Designing a minibinder against a Streptomyces acyl carrier protein

A serine set between an aspartate and a leucine is the landmark of this site on a Streptomyces acyl carrier protein. In this family, that serine normally carries the phosphopantetheine arm to which acyl chains are attached. Every structure and outcome described here came from computation, and none was measured in a laboratory.

Target sequence: MIQTDTDRTDGTGGAAAQDIEAEIVEILCSILDAEPEEFTAETRVVAHEKWDSLNSLETMVAIESAFGVRLDLREYHATRTVGDLVGLVAGASGRS

Starting binder sequence: GPLSVAEIRRLLPEYFSEEDAELFNRQLDEREGDPPRLAAIVSFFRRLLAIVRGSPDDPAAAREFRAIKREFREFRRRAAA

Structure prediction before any mutation:
């Protein structure tokens, strides 16, 4: 297959973002007792039927452990979707 | 130092939704004259904060979180009744 020249960032960023997304989805499935098919980047995690204050905090702690990062609680509470969480983790990983 | 009731009230909105923070404030009010029941809530928050602010690599955190979640849901259930 002939491929066009990829630009300097999007392809690589997309692969890294997909890896982060996959791990976040695994964490969410474990904590919420849910299936991966429930989650895309657009899925509103905060609207999930099993979402509550403790599952939220447990998700944050599990993400910090899985990625070796420390998340700011205020920034974390501002996230709404899986994609927001991916962006938060990617930013924190670049700063660490 | 020891976690005071006043400090717990200040921390509630940082960790919990508005609804859960209001629930816990009512529970603190109801237990104000009952030292053993008040101590149980203080212990719950101390343990939660230790997990959230502690090392991400602590292998005991998952077990402690399950216990804390069980206690939290019991508090919510009783408050709704």
């Amino acid at each position: 297959m002939i491929q066009t020249d990829t630009d300097r960032t999007d392809g690589t960023g997309g692969a890294a973002a997909q890896d982060i997304e996959a791990e976040i989805v695994e964490i969410l499935c474990s904590i919420l007792d849910a299936e991966p098919e429930e989650f895309t980047a657009e899925t509103r995690v905060v609207a999930h039927e099993k979402w509550d204050s403790l599952n939220s905090l447990e998700t944050m702690v599990a993400i910090e452990s899985a990625f070796g990062v420390r998340l700011d609680l205020r920034e974390y509470h501002a996230t709404r979707t899986v994609g927001d969480l991916v962006g938060l983790v990617a930013g924190a990983s670049g700063r660490s | 130092g020891p976690l005071s009731v006043a400090e717990i009230r200040r921390l509630l909105p940082e960790y919990f939704s508005e609804e859960d923070a209001e629930l816990f404030n009512r529970q603190l009010d109801e237990r104000e004259g009952d030292p053993p029941r008040l101590a149980a809530i203080v212990s719950f928050f101390r343990r939660l904060l230790a997990i959230v602010r502690g090392s991400p690599d602590d292998p005991a955190a998952a077990r402690e979180f399950r216990a804390i979640k069980r206690e939290f849901r019991e508090f919510r259930r009783r408050a709704a009744a």

The serine, Ser53, began a target helix that exposed hydrophobic Leu54, Leu57 and Val61 beside acidic Glu58 and Glu64. The 81-residue binder met its near end with Tyr15, Phe16, Ser17 and Asp20, and lay along it with its own third and fourth helices. Each mutant was made from, and compared with, the parent sequence, meaning the best design up to that point. All substitutions were in the binder.

1. With Y15L+F16Y in place, the binder was predicted to underperform the parent sequence by a wide margin. Tyr15, in the binder's first helix, had rested against target Leu57 and Leu73, and Phe16, in the following loop, against target Ser53 and Leu54. The mutant could not be placed reliably on the target. Losing one ring or adding a hydroxyl to the other could have been responsible.

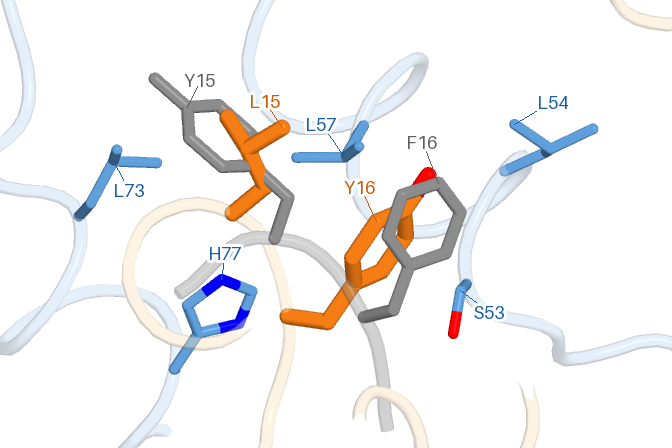
Y15L+F16Y is shown near target Ser53, Leu54, Leu57, Leu73 and His77, with old side chains in gray, new ones in orange and target residues in blue. These views use one predicted model apiece and draw its polar contacts as dashes; the text counts only contacts that most of the models share.

2. In the presence of F65I, predicted binding appeared diminished. Phe65, in the binder's fourth helix, had spread across target Leu54, Leu57, Glu58 and Val61, whereas isoleucine reached only Glu58. Hydrophobicity alone was evidently insufficient, perhaps because a short, branched side chain could not span the same surface.

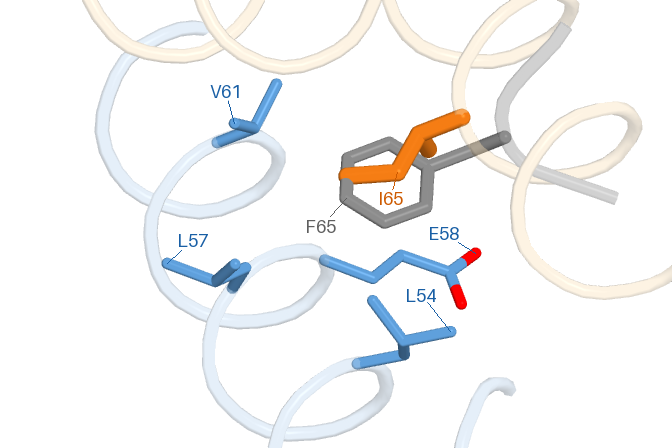
F65I is shown with target Leu54, Leu57, Glu58 and Val61.

3. Benchmarked against the parent sequence, F16W+K69L ranked far lower for predicted binding and gave no dependable complex. Lys69, in the binder's fourth helix, had lain against target Leu54, hydrogen-bonded to Asn55 and formed a salt bridge with Glu58. Leucine could make neither polar interaction, but the larger ring at binder position 16 might equally have caused the loss.

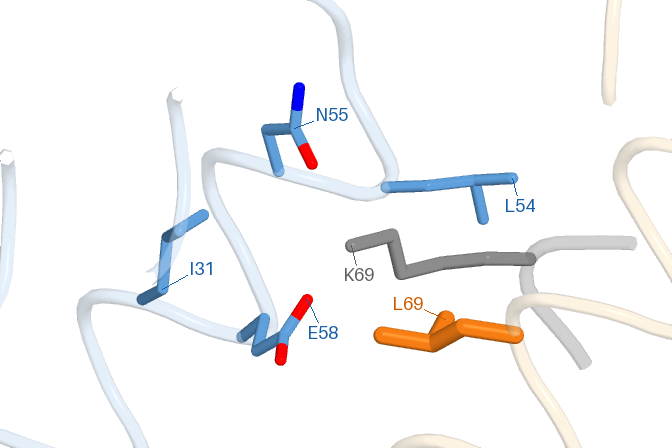
K69L is shown with target Ile31, Leu54, Asn55 and Glu58.

4. For predicted binding, F65Q+I68K was very harmful, leaving the binder's placement uncertain. Glutamine replaced the ring that had covered the target's hydrophobic face, and lysine replaced a fourth-helix isoleucine that had only grazed target Leu54. Both put polar groups near a greasy surface, a plausible cost that could not be divided between them.

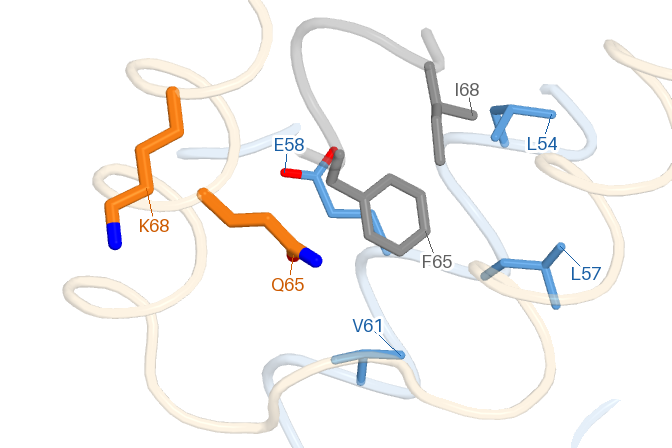
F65Q+I68K is overlaid on the parent's pose beside target Leu54, Leu57, Glu58 and Val61.

5. With L28I in place, the binder was predicted to roughly match the parent sequence. Neither leucine nor isoleucine at this position in its second helix made lasting contact with the target, consistent with a conservative exchange away from the interface. The parent sequence was retained.

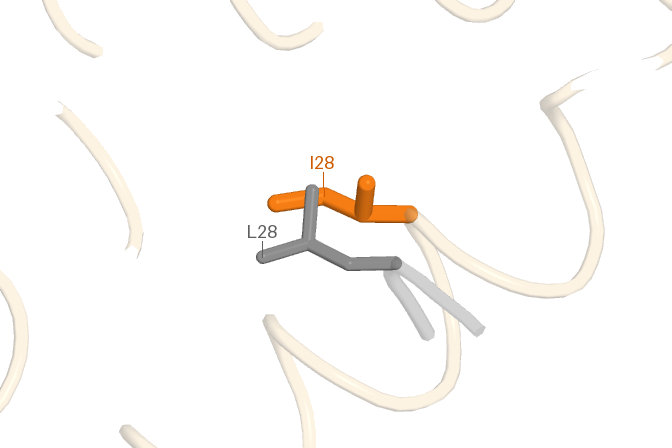
L28I is shown with no target residue near enough to be drawn.

6. In the presence of Y15K+F16Q, modelled binding appeared greatly diminished, and no trustworthy arrangement emerged. Flexible, polar side chains replaced both binder rings that had covered target Leu54, Leu57 and Leu73. They were probably poor partners for those leucines, although the pair did not reveal which substitution mattered more.

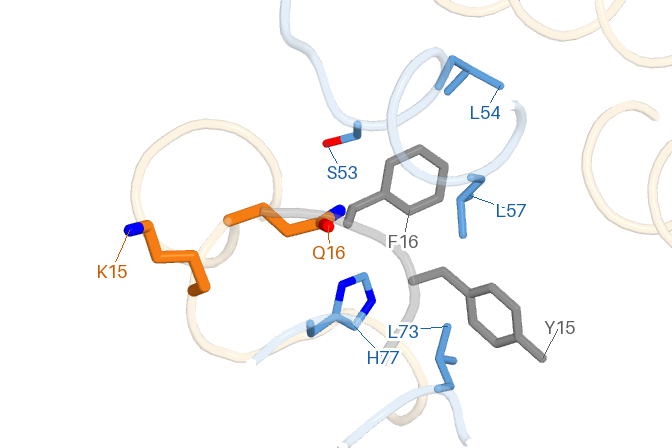
Y15K+F16Q is overlaid on the parent's pose beside target Ser53, Leu54, Leu57, Leu73 and His77.

7. Benchmarked against the parent sequence, Y15H ranked far lower for predicted binding. This single substitution was enough to leave the complex ill defined. Histidine is aromatic but smaller and more polar than tyrosine, which suggested that target Leu57 and Leu73 needed a broad, largely nonpolar ring against them.

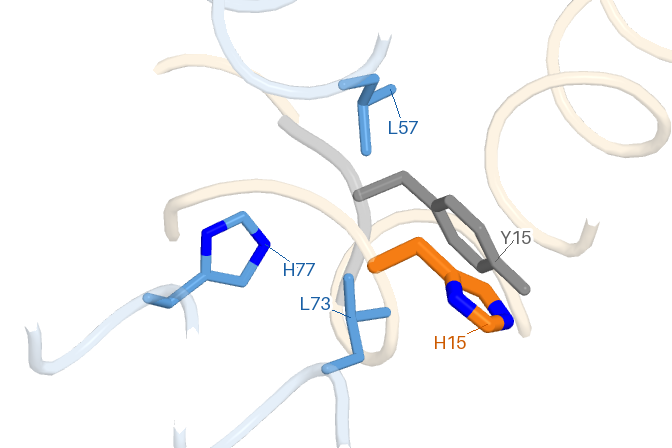
Y15H is overlaid on the parent's pose beside target Leu57, Leu73 and His77.

8. For predicted binding, P56L+F65L was harmful. Pro56, in the binder's third helix, had touched target Glu64 and made a backbone hydrogen bond to Ser65. Leucine lost that bond but reached target Gly68, Val69 and Arg70 as well as Glu64. Binder Leu65 kept target Leu57, Glu58 and Val61 but missed Leu54. The wider reach at position 56 did not deliver a better design, though neither substitution was tested alone.

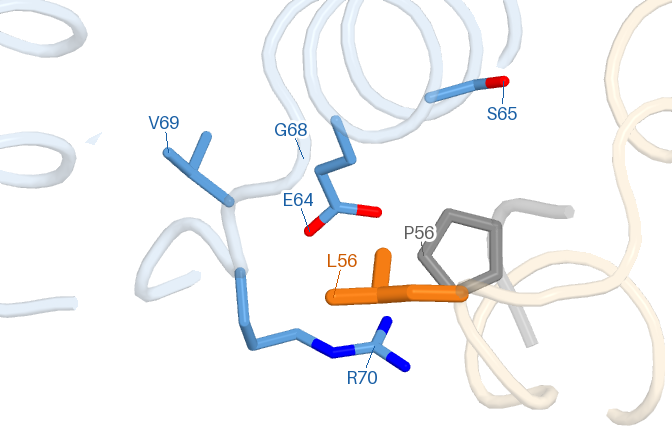
P56L is shown with target Glu64, Ser65, Gly68, Val69 and Arg70.

9. With F16N in place, the binder was predicted to fall far short of the parent sequence and found no convincing position on the target. A small amide presumably could not replace the phenyl ring against target Ser53 and Leu54. Binder position 16, like its neighbor, was therefore sensitive in its own right.

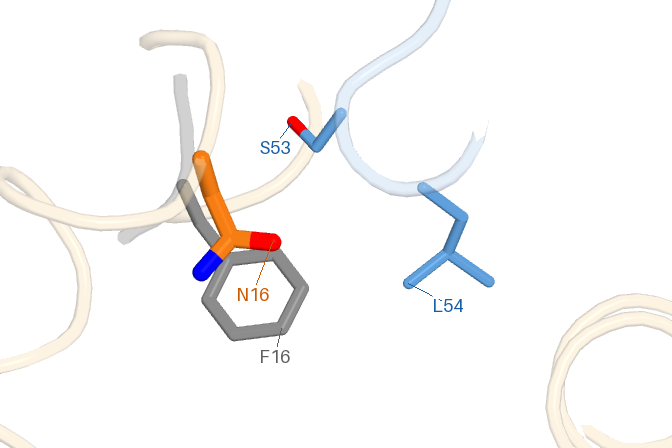
F16N is shown with target Ser53 and Leu54.

10. In the presence of F16W+V52I, predicted binding appeared sharply diminished, with no reliable complex. Val52, in the binder's third helix, had only brushed target Leu57, Met60, Val61, Glu64 and Arg70. Both side chains grew, so crowding was possible at either. Tryptophan at position 16 had now appeared in two much poorer mutants, which made it suspect without isolating its effect.

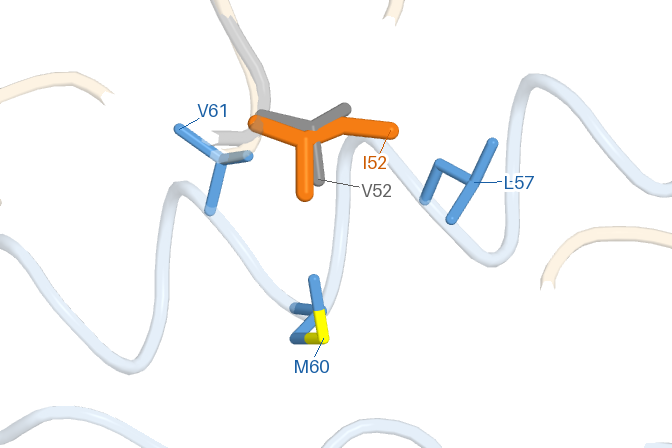
V52I is shown with target Leu57, Met60 and Val61.

11. Benchmarked against the parent sequence, L48K ranked far lower for predicted binding, and its docking was uncertain. Leu48, in the binder's third helix, had leaned against target Leu57. Lysine may have brought a charge into a nonpolar environment, disturbing the interface, the binder's own core, or both.

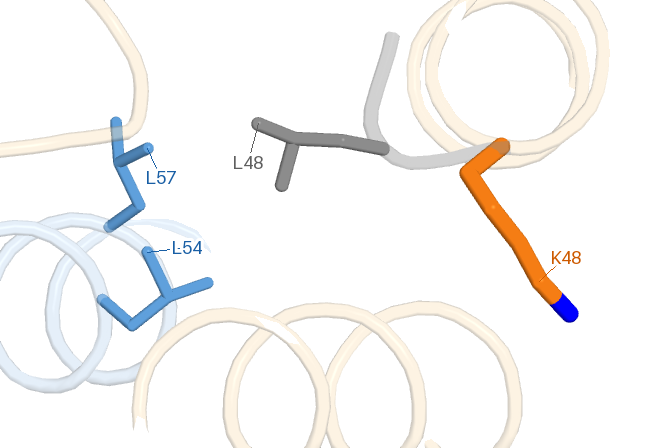
L48K is overlaid on the parent's pose beside target Leu54 and Leu57.

12. For predicted binding, L48V+P56E was harmful. Binder Val48 touched target Leu54 in place of Leu57, and Glu56 kept none of the proline's contacts. Binder Ile68 settled against target Leu54, while Gly54 lost its backbone hydrogen bond to target Arg70. Repulsion between the new glutamate and target Glu64 was plausible, but so was a shift caused by the shorter valine.

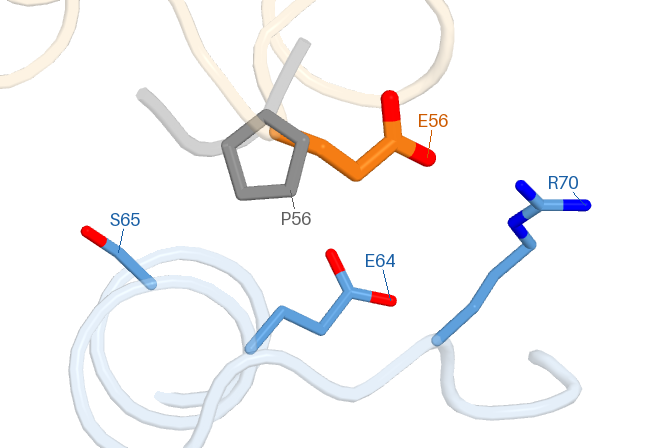
P56E is shown with target Glu64, Ser65 and Arg70.

13. With A62P in place, the binder was predicted to outbind the parent sequence. Neither residue at this fourth-helix position made persistent contact with the target, but binder Asp57 gained a hydrogen bond to target Ser65. Proline restricts the backbone and may have steadied the neighboring segment, although the contacts did not establish a cause. This mutant became the parent sequence.

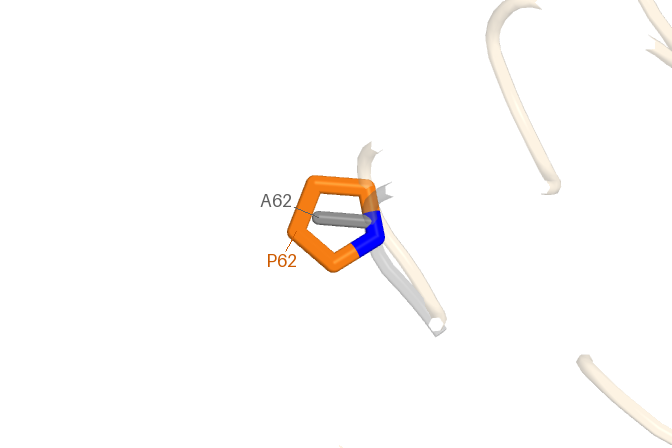
A62P is shown with no target residue close enough to appear.

14. In the presence of F65M, predicted binding appeared diminished. In the new parent, binder Phe65 had touched target Leu57, Glu58 and Val61, and methionine lost Val61. Binder Ile51, Pro56 and Pro62 picked up target Val61, Val69 and Ser65, respectively, but Pro56 and Asp57 both let go of target Ser65. As with isoleucine, a nonaromatic side chain seemed to cover this surface less well than a flat ring.

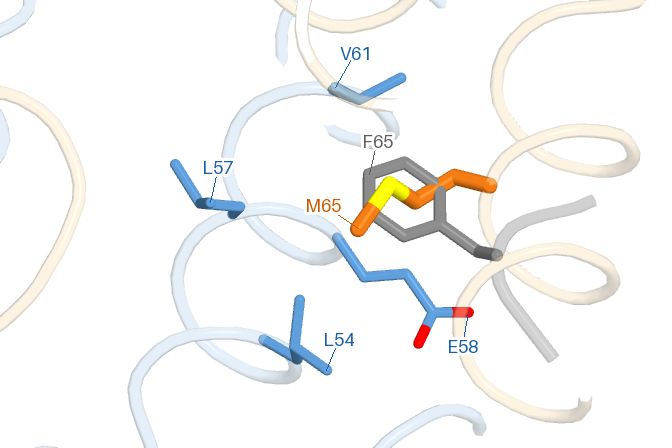
F65M is shown with target Leu54, Leu57, Glu58 and Val61.

15. Benchmarked against the parent sequence, S17L+F72W ranked higher for predicted binding. Leu17, in the binder's loop, preserved the backbone hydrogen bond to target Ser53 and added packing against Asp52 and Ser53. Trp72, in the fourth helix, met target Leu54 as phenylalanine had. Either larger side chain could have buried more surface, and both were carried into the new parent sequence.

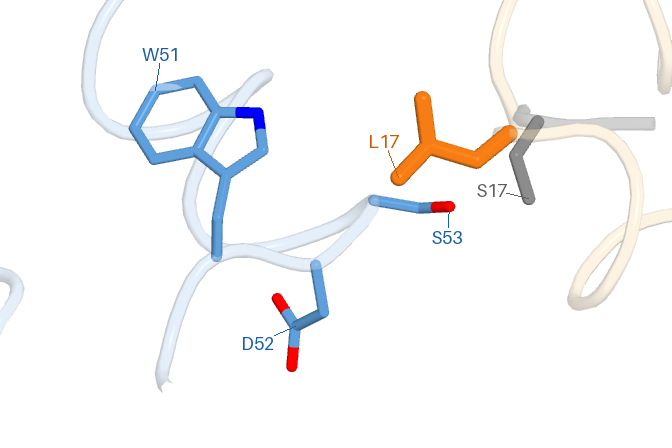
S17L is shown with target Trp51, Asp52 and Ser53.

16. For predicted binding, E18P+G54N was beneficial. Position 18, in the binder's second helix, stayed clear of the target, and Asn54, in the third, lost the glycine's backbone hydrogen bond to target Arg70. The gains lay elsewhere: binder Phe16 reached target Leu57, and binder Ser55 touched target Val61 and hydrogen-bonded to Glu64. Meanwhile, binder Leu48 withdrew from target Leu54 and Leu57, and Val52 from Leu57. This suggested a reseating of the binder, attributable to neither substitution alone, and both entered the parent sequence.

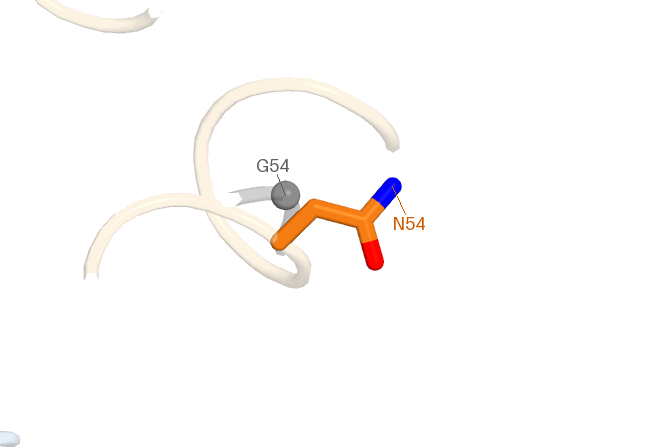
G54N is shown with no target residue within drawing distance.

17. With S55D in place, the binder was predicted to underperform the parent sequence. Aspartate at this third-helix position lost the serine's contact with target Val61 and its hydrogen bond to Glu64, probably because it could not donate that bond and faced a like charge. Binder Leu48 and Val52 returned to target Leu57, and Pro56 to Ser65, but Phe16 left target Leu54 and Leu57, and Pro62 left Val61. The substitution was not kept.

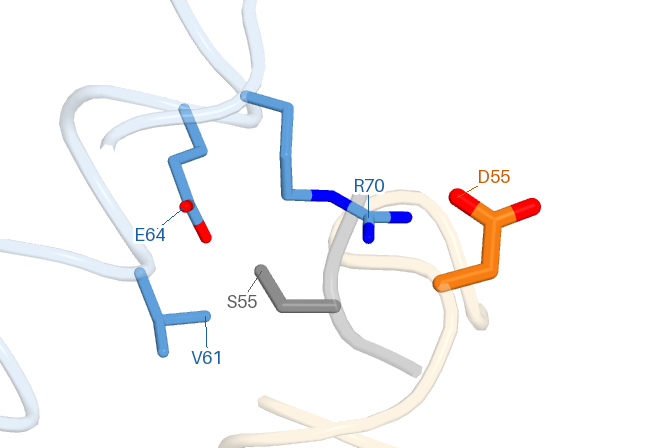
S55D is shown with target Val61, Glu64 and Arg70.

The best design overall was mutant 16, carrying S17L+E18P+G54N+A62P+F72W. It ranked far above the starting binder for predicted binding, and its interface was modelled with confidence.

Final binder sequence: GPLSVAEIRRLLPEYFLPEDAELFNRQLDEREGDPPRLAAIVSFFRRLLAIVRNSPDDPAAPREFRAIKREWREFRRRAAA

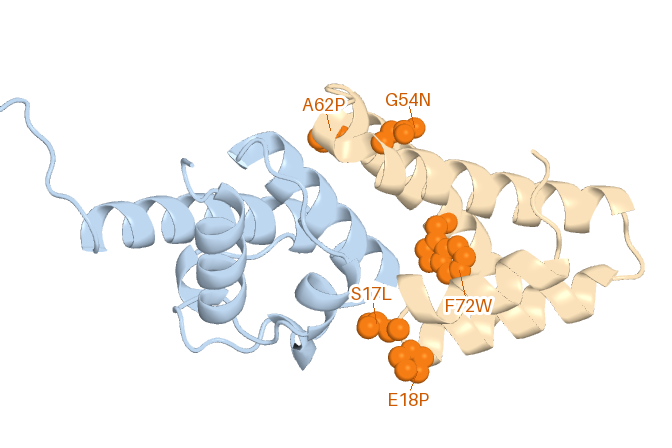
The final complex is shown with the target in pale blue, the binder in pale orange and the side chains that differed from the start as orange spheres.

Taken together, the predictions favored aromatic cover for the target's hydrophobic surface: binder Tyr15 against Leu57 and Leu73, Phe16 against Ser53, Leu54 and Leu57, and Phe65 against Leu54, Leu57 and Glu58. Every mutant that altered one of these rings fared worse, and single substitutions showed that each mattered. Leucine at binder position 17, beside target Asp52 and Ser53, and tryptophan at 72, against target Leu54, were favored as a pair.

Around this core, the favored design matched the target's polar groups. Binder Asp20 and the Leu17 backbone hydrogen-bonded to target Ser53, and Ser55 to target Glu64. Binder Lys69 engaged target Asn55 and Glu58, while Arg76 and Asp57 formed salt bridges with target Asp52 and Arg70, respectively. Of these polar side chains, only Ser55 was tested alone. Proline was favored at binder position 62, where it eventually touched target Val61 and Ser65, and Pro18 and Asn54 were favored together without direct contacts. The predictions argued against shrinking the aromatic anchors or making them polar, putting lysine at binder position 48, and facing target Glu64 with an acidic side chain.